Single and paired edits to a nanobody against a Thermofilum protein

A glutamate, placed where a helix gave way to a loop, was the most distinctive residue of the site on the target, a polymerase beta nucleotidyltransferase domain-containing protein from Thermofilum sp. The binder was a 113-residue nanobody (VHH). All structures and binding outcomes here were predicted by computation, and none came from an assay.

Target sequence: MDREILKIIRNSILDVAERYNIEIDRIILFGSRARGDHREDSDWDILIIVRDFYGKRVLDDFWLDVKRKLVGEGIISEILVVDREKYERYRHLTGFVYYWAEKEGILVT

Starting nanobody: QVQLQESGGGLVQAGGSLRLSCAASGNTSSVPVMGWYRQAPGKEREFVAAISRGGSTVYADSVKGRFTISRDNAKNTVYLQMNSLKPEDTAVYYCASLLSGYWGQGTQVTVSS

Backbone model:
Amino acid sequence: MDREILKIIRNSILDVAERYNIEIDRIILFGSRARGDHREDSDWDILIIVRDFYGKRVLDDFWLDVKRKLVGEGIISEILVVDREKYERYRHLTGFVYYWAEKEGILVT
Amino acid sequence: QVQLQESGGGLVQAGGSLRLSCAASGNTSSVPVMGWYRQAPGKEREFVAAISRGGSTVYADSVKGRFTISRDNAKNTVYLQMNSLKPEDTAVYYCASLLSGYWGQGTQVTVSS
């Protein structure tokens, strides 16, 4: 069942990204659902890594439309958006969520 | 507390069509993603199709182009239109709530040559 939900999440993100002309680098599931220690009501924690920095306003609007899309699907999620350069810079630092996404995350696409 | 009730199964000749229904009752706010799985004799239960409250769909490769899933949110009911049926589609079809893990009792679909 999680595989099919992740397909809905992935397709929703890709559809919104196409509207914004944003190129997705990677989508990573992290948190309790990636570790397998989640509860039935746990959020879907999703890190979206975009190819480039498209500007703060564009990325905030993209984030909001992804969130709205997933709410419309009935999927309760926590969405983080980061550009690839920032992700690569910080993914080795234990104080950042990117470290845990790298260590424990499941590649969605 | 969700109950899932399938209907519409039966016997049909190859090339024929059937439409399955699944009505959800009880706490229907907990069924935002619903779908169908099937289990043939001697095989593991396999995914067929799913649909979200928002209308997003996912299909198994073996049924793409032949099966169509739809839903009526007002009735809390999902449908599986099964066209161009093959003997390999013979199985018990189970309705499921994919986020909450509820299962229906199943409905038999038998496709004869």

Numbering ran sequentially along each chain, following no antibody scheme. The glutamate, E73, formed one part of the site with G72, G74 and I75. The other part comprised target M1 and the helix bearing E4, I5, K7, I8 and N11. Each round applied script-chosen edits to the best design so far, the incumbent, initially the starting nanobody.

Round 1 combined S to D at position 52 in CDR2 with S to G at position 97 in CDR3, and the variant was predicted to bind far worse. Binder S52 had hydrogen-bonded to target E73, while S97 had only grazed target M1. The variant could not be placed reliably. An aspartate facing a glutamate suggested charge repulsion, although the effects of the two edits were not separated.

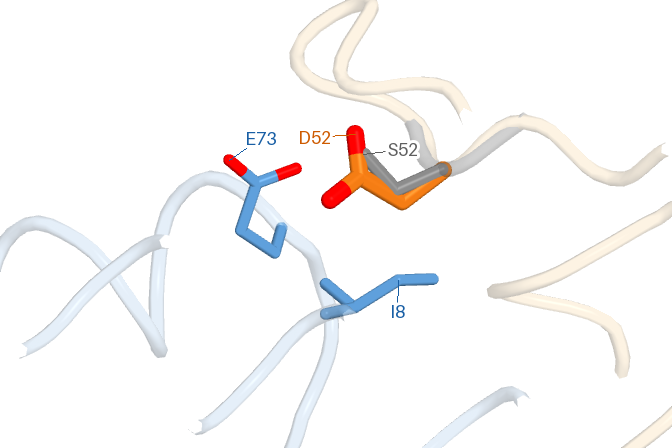
S to D at position 52, overlaid on the incumbent's pose near target I8 and E73, with the old side chain gray, the new one orange and target residues blue. Only one of the repeated predictions is pictured each time, with dashes for its possible hydrogen bonds; the text goes by what most predictions agree on, which may be fewer bonds.

In round 2, A to P at position 96 in CDR3 brought a large decrease in predicted binding. The alanine had made only marginal contact with target M1, too little to explain why the variant lacked a dependable pose. Proline may have distorted the backbone at the base of the loop.

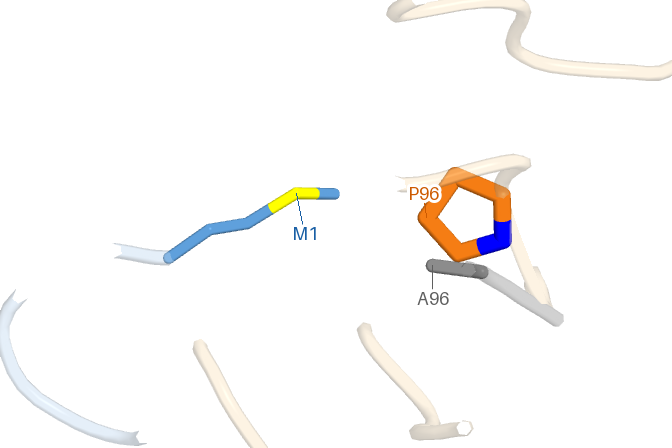
A to P at position 96, overlaid on the incumbent's pose near target M1.

Round 3 assessed L to W at position 98 in CDR3, and the variant fell far below the incumbent in predicted binding. The leucine had rested against target M1, E4 and I5, whereas tryptophan yielded no trustworthy complex. Its rigid indole was probably too large for a space that suited leucine.

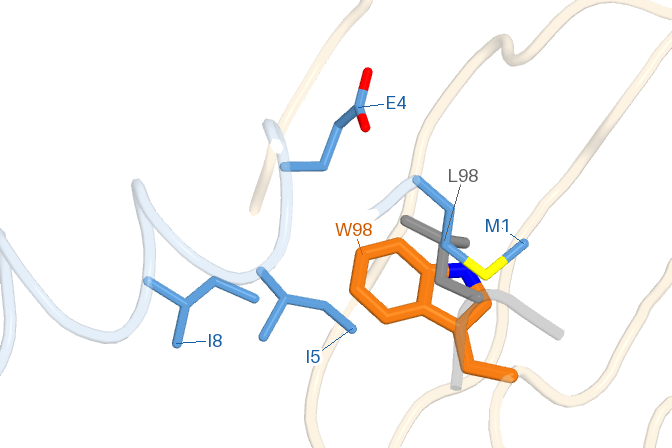
L to W at position 98, with target M1, E4, I5 and I8.

Placed in the incumbent in round 4, V to D at position 58 in CDR2 shifted predicted binding sharply for the worse. The valine had packed against target K7 and I8, and no clear binding mode survived its replacement. The cost of burying a carboxylate beside I8 presumably outweighed any attraction to the lysine.

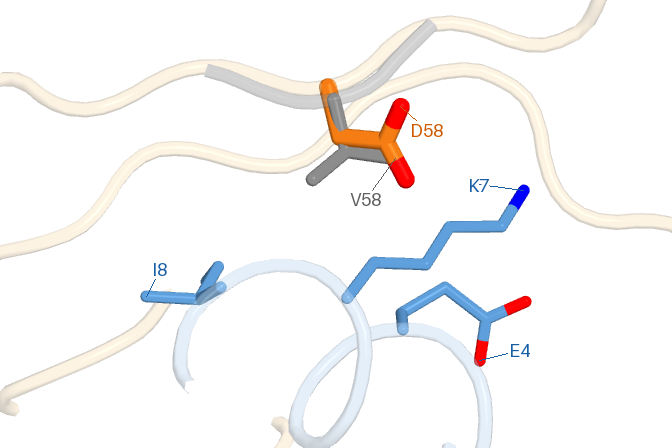
V to D at position 58, with target E4, K7 and I8.

With S to Y at position 52 and V to P at position 58, the round 5 variant was expected to bind far worse. These CDR2 residues had engaged target E73 and the K7 and I8 side of the helix, respectively, and the new pose was uncertain. Tyrosine's bulk, proline's backbone constraint or both could have been responsible.

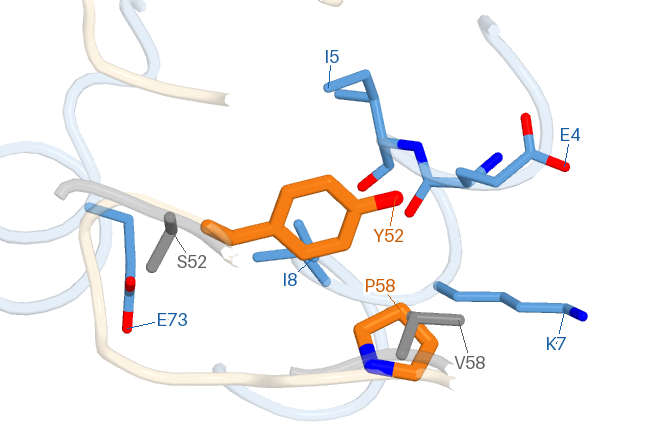
S to Y at position 52 and V to P at position 58, overlaid on the incumbent's pose near target K7, I8 and E73.

Round 6 paired G to D at position 54 with S to D at position 56, both in CDR2, and computed binding dropped steeply. Binder G54 had formed a backbone-to-backbone hydrogen bond with target G72, and S56 had hydrogen-bonded to target E73. No reliable contacts could be assigned afterwards. As in round 1, added negative charge near E73 was a plausible cause, though neither edit was tested alone.

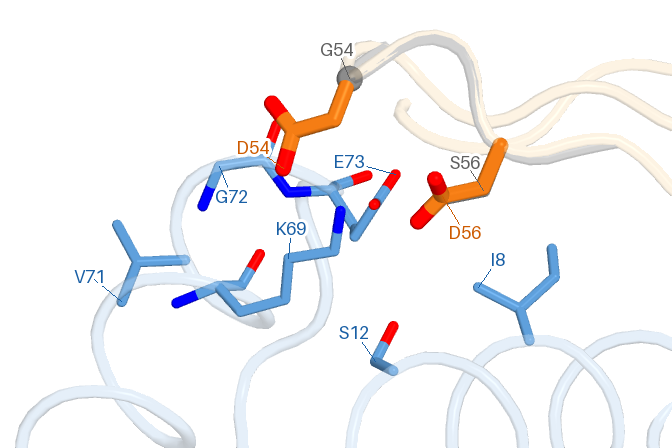
G to D at position 54 and S to D at position 56, overlaid on the incumbent's pose near target K69, G72 and E73.

Round 7 examined L to R at position 99 in CDR3, which was predicted to underperform the incumbent by a wide margin. The leucine had lain against target I5 and W44, while the arginine variant had no well-defined placement. A charged guanidinium group was probably a poor match for those nonpolar partners.

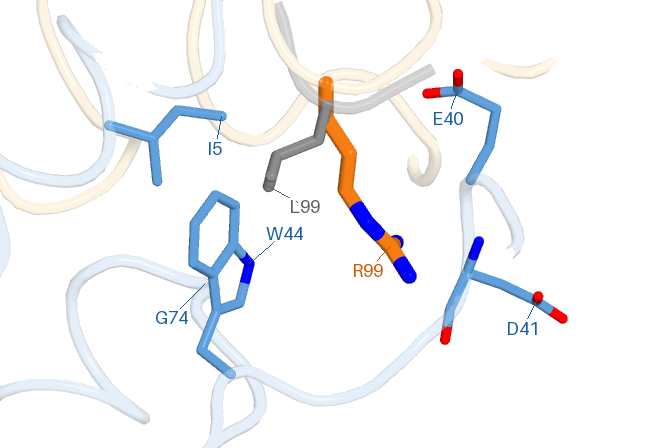
L to R at position 99, with target I5, E40, D41, W44 and G74.

In round 8, G to F at position 101 in CDR3 moved modelled binding strongly in the unfavorable direction. The glycine had merely brushed target M1, so lost contact did not account for the unresolved pose. The ring may have crowded the target's N terminus, or the loop may have needed glycine's flexibility.

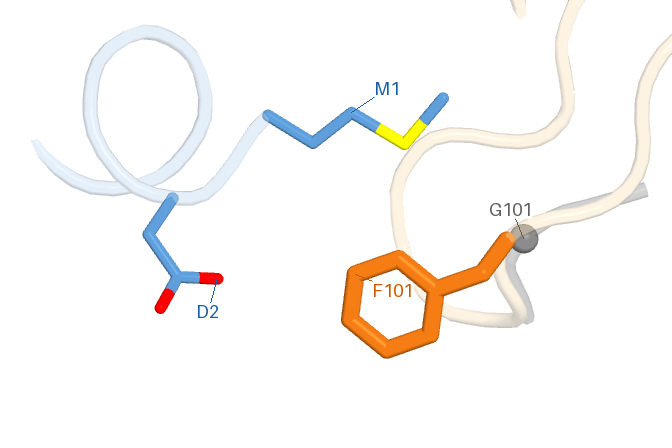
G to F at position 101, with target M1 and D2.

When round 9 introduced V to I at position 33 in CDR1 and S to N at position 52, the nanobody was predicted to bind far worse. Binder V33 had packed against target I5, and S52 against target E73, but the variant's orientation was unclear. Asparagine may have fitted poorly in the small serine's place, although the pairing prevented firm attribution.

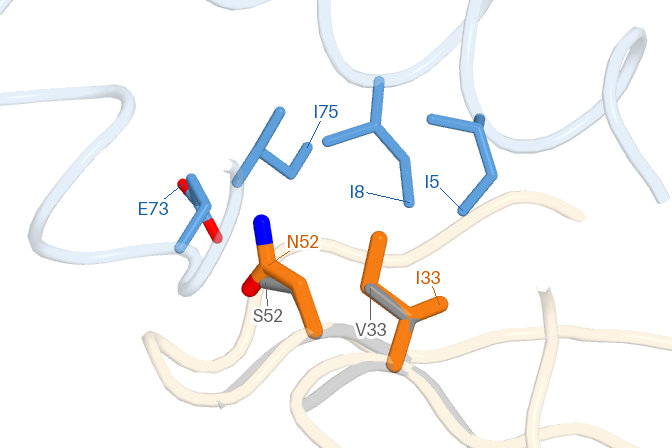
V to I at position 33 and S to N at position 52, overlaid on the incumbent's pose near target I5, I8, E73 and I75.

For P to I at position 32 in CDR1, round 10 returned a large decrease in computed binding. The proline had sat against target G74, and isoleucine gave no credible arrangement. A side chain branched close to the backbone may have been awkward against this loop, or may have altered the shape of CDR1.

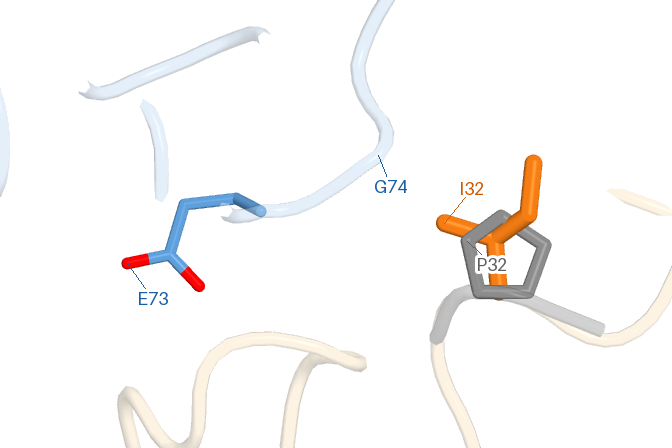
P to I at position 32, with target E73 and G74.

Round 11 assessed G to F at position 54, and the variant trailed the incumbent in predicted binding, plainly but less severely than earlier variants. The glycine's backbone hydrogen bond to target G72 gave way to an uncertain pose. A rigid aromatic ring was perhaps difficult to accommodate at the end of the helix.

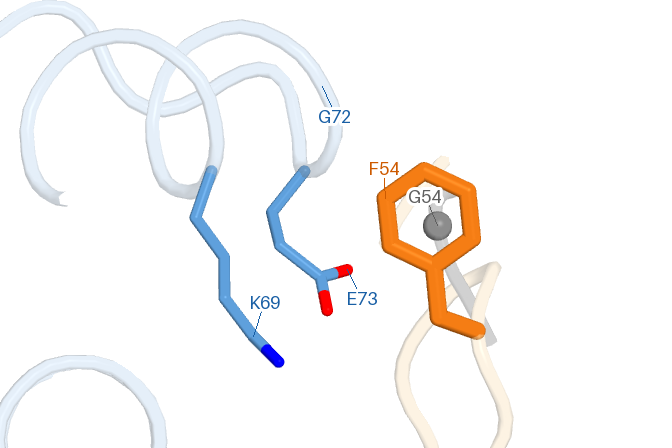
G to F at position 54, with target K69, G72 and E73.

In round 12, S to W at position 52 and G to P at position 101 together shifted predicted binding far downward. Tryptophan removed the hydroxyl at target E73, and proline replaced a glycine that had scarcely reached target M1. No convincing complex emerged. Crowding in CDR2 and backbone strain in CDR3 were both reasonable explanations.

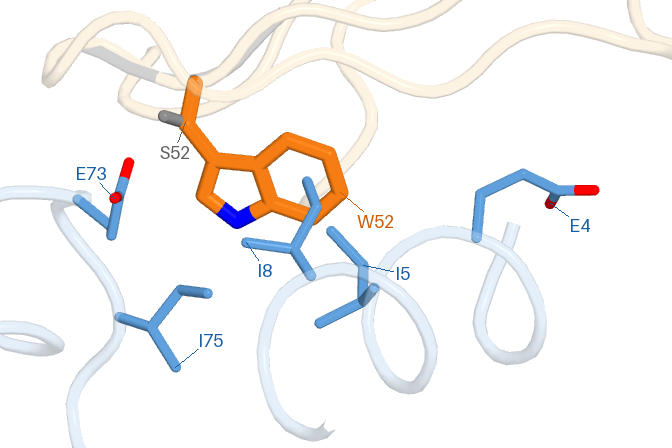
S to W at position 52, overlaid on the incumbent's pose near target I5, I8, E73 and I75.

With R to N at position 53 in CDR2, the round 13 variant was expected to bind about as well as the incumbent. Arginine had lightly touched target G72, E73 and G74, and asparagine similarly skimmed G72 and E73. Neither appeared to contribute much in this setting, and the starting nanobody remained the incumbent.

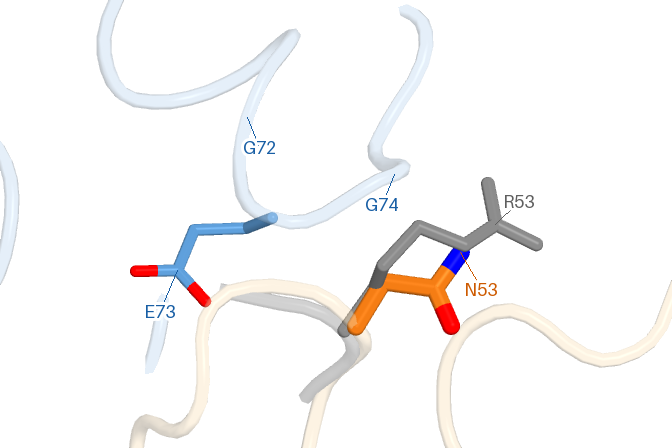
R to N at position 53, with target G72, E73 and G74.

In round 14, G to L at position 54 produced an increase in predicted binding and was carried forward. In place of glycine's backbone bond to target G72, leucine packed against G72 and E73 and made a backbone hydrogen bond to E73. Binder R53 gained hydrogen bonds to the same target residues, and S52 gained packing against target I8.

Some contacts were lost in exchange: binder S52 no longer packed against E73, S56 lost its hydrogen bond to E73, and V58 ceased packing against I8. CDR2 thus appeared to have resettled. Leucine, uncharged and more pliable than phenylalanine, plausibly covered the helix end in a way that the earlier replacements could not.

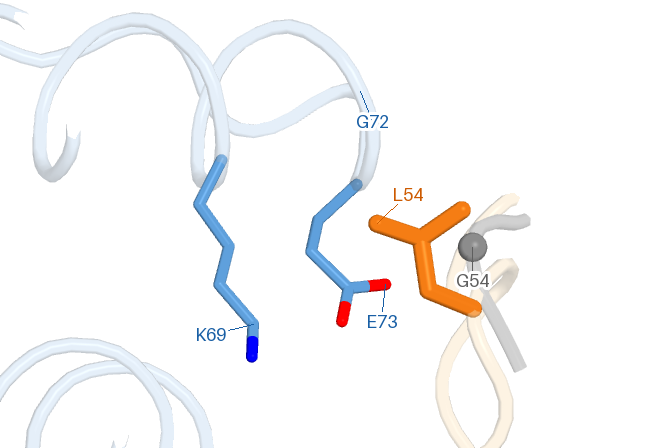
G to L at position 54, with target K69, G72 and E73.

Round 15 tested R to I at position 53, and the variant outperformed the L54 incumbent in predicted binding and replaced it. Arginine had hydrogen-bonded to the backbone of target G72, and had both packed against E73 and made a backbone hydrogen bond to it. Isoleucine kept only the packing, so the contacts did not explain the gain. A compact nonpolar side chain may have been less costly to immobilize and shield from water.

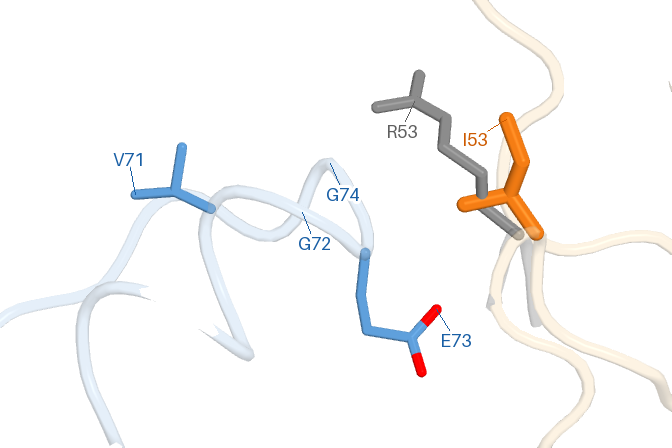
R to I at position 53, with target V71, G72, E73 and G74.

Added to the incumbent in round 16, P to H at position 32 and V to I at position 33 shifted modelled binding favorably, and both were retained. Histidine kept proline's contact with target G74 and extended to E73. Isoleucine packed against target I8 and I75, whereas valine had met I5. Binder L99 also gained contact with target G74, while I53 lost its packing against E73.

The longer side chain at position 33 appeared to bridge nonpolar residues from both parts of the site, but neither edit could be credited alone. Its presence here did suggest that the round 9 loss arose from the asparagine or from the different sequence background.

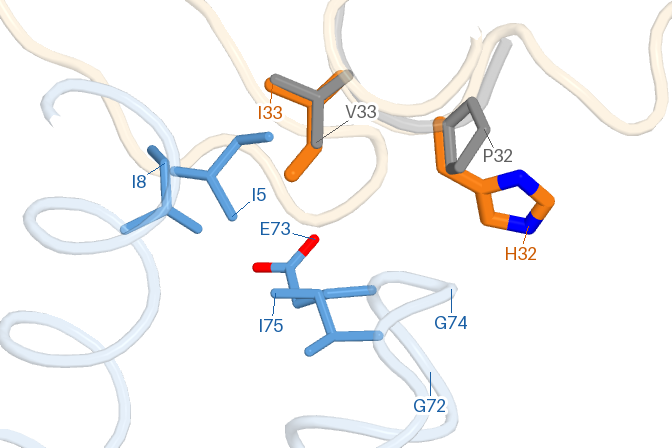
P to H at position 32 and V to I at position 33, with target I5, I8, E73, G74 and I75.

After V to A at position 31 in CDR1 in round 17, the nanobody was predicted to bind about equally well. Neither residue made persistent contact with the target, consistent with a position outside the interface. The incumbent kept its valine.

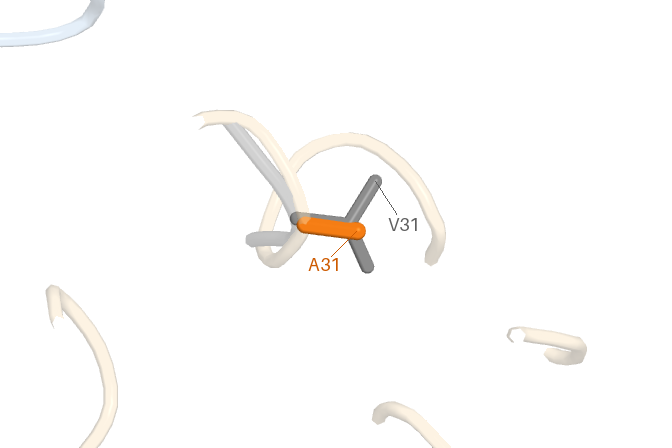
V to A at position 31, with no target residue near enough to be drawn.

In round 18, L to F at position 99 gave a large decrease in predicted binding and was not retained. Leucine had packed against target I5 and G74, and phenylalanine kept both while adding I75. The contacts alone therefore offered no explanation. The wider, flat ring may have gained its reach at the cost of strain elsewhere.

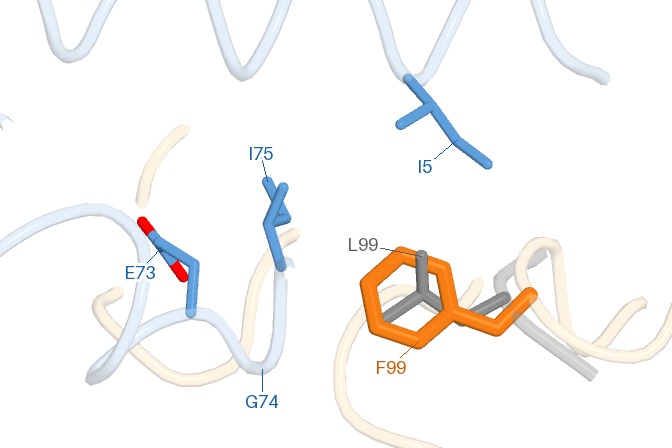
L to F at position 99, with target I5, E73, G74 and I75.

The best design overall was the round 16 incumbent, which carried H32, I33, I53 and L54. It was predicted to bind far better than the starting nanobody, and its interface was modelled with confidence.

Final nanobody: QVQLQESGGGLVQAGGSLRLSCAASGNTSSVHIMGWYRQAPGKEREFVAAISILGSTVYADSVKGRFTISRDNAKNTVYLQMNSLKPEDTAVYYCASLLSGYWGQGTQVTVSS

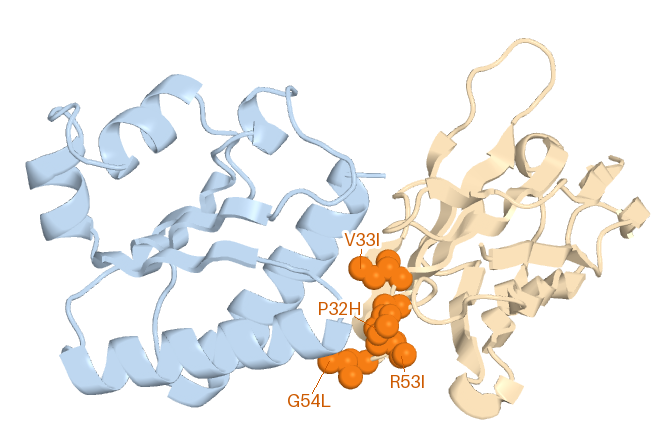
The whole final complex, with the target pale blue, the binder pale orange and side chains that differ from the start as orange spheres.

Taken together, the predictions favored a binder that covered the target's first helix with medium-sized aliphatic side chains. In the final model, binder L98 lay against target M1, E4 and I5, L99 against I5 and G74, V58 against K7 and I8, and I33 against I8 and I75. The unedited framework also took part, with binder Y37 hydrogen-bonding to target E4, F47 packing against E4 and W103 against M1.

Around target E73, the predictions favored close packing without added negative charge. The preferred binder residues were a small hydrogen-bonding serine at position 52, isoleucine at 53, leucine at 54 and histidine at 32, the last tested only alongside I33. Binder S56 ended up hydrogen-bonded to target N11. The predictions disfavored aspartates in CDR2, aromatic rings at positions 54, 98, 99 and 101, arginine at 99, isoleucine at 32 and newly introduced prolines. Every variant that replaced S52 was also predicted to bind far worse, although each carried a second edit.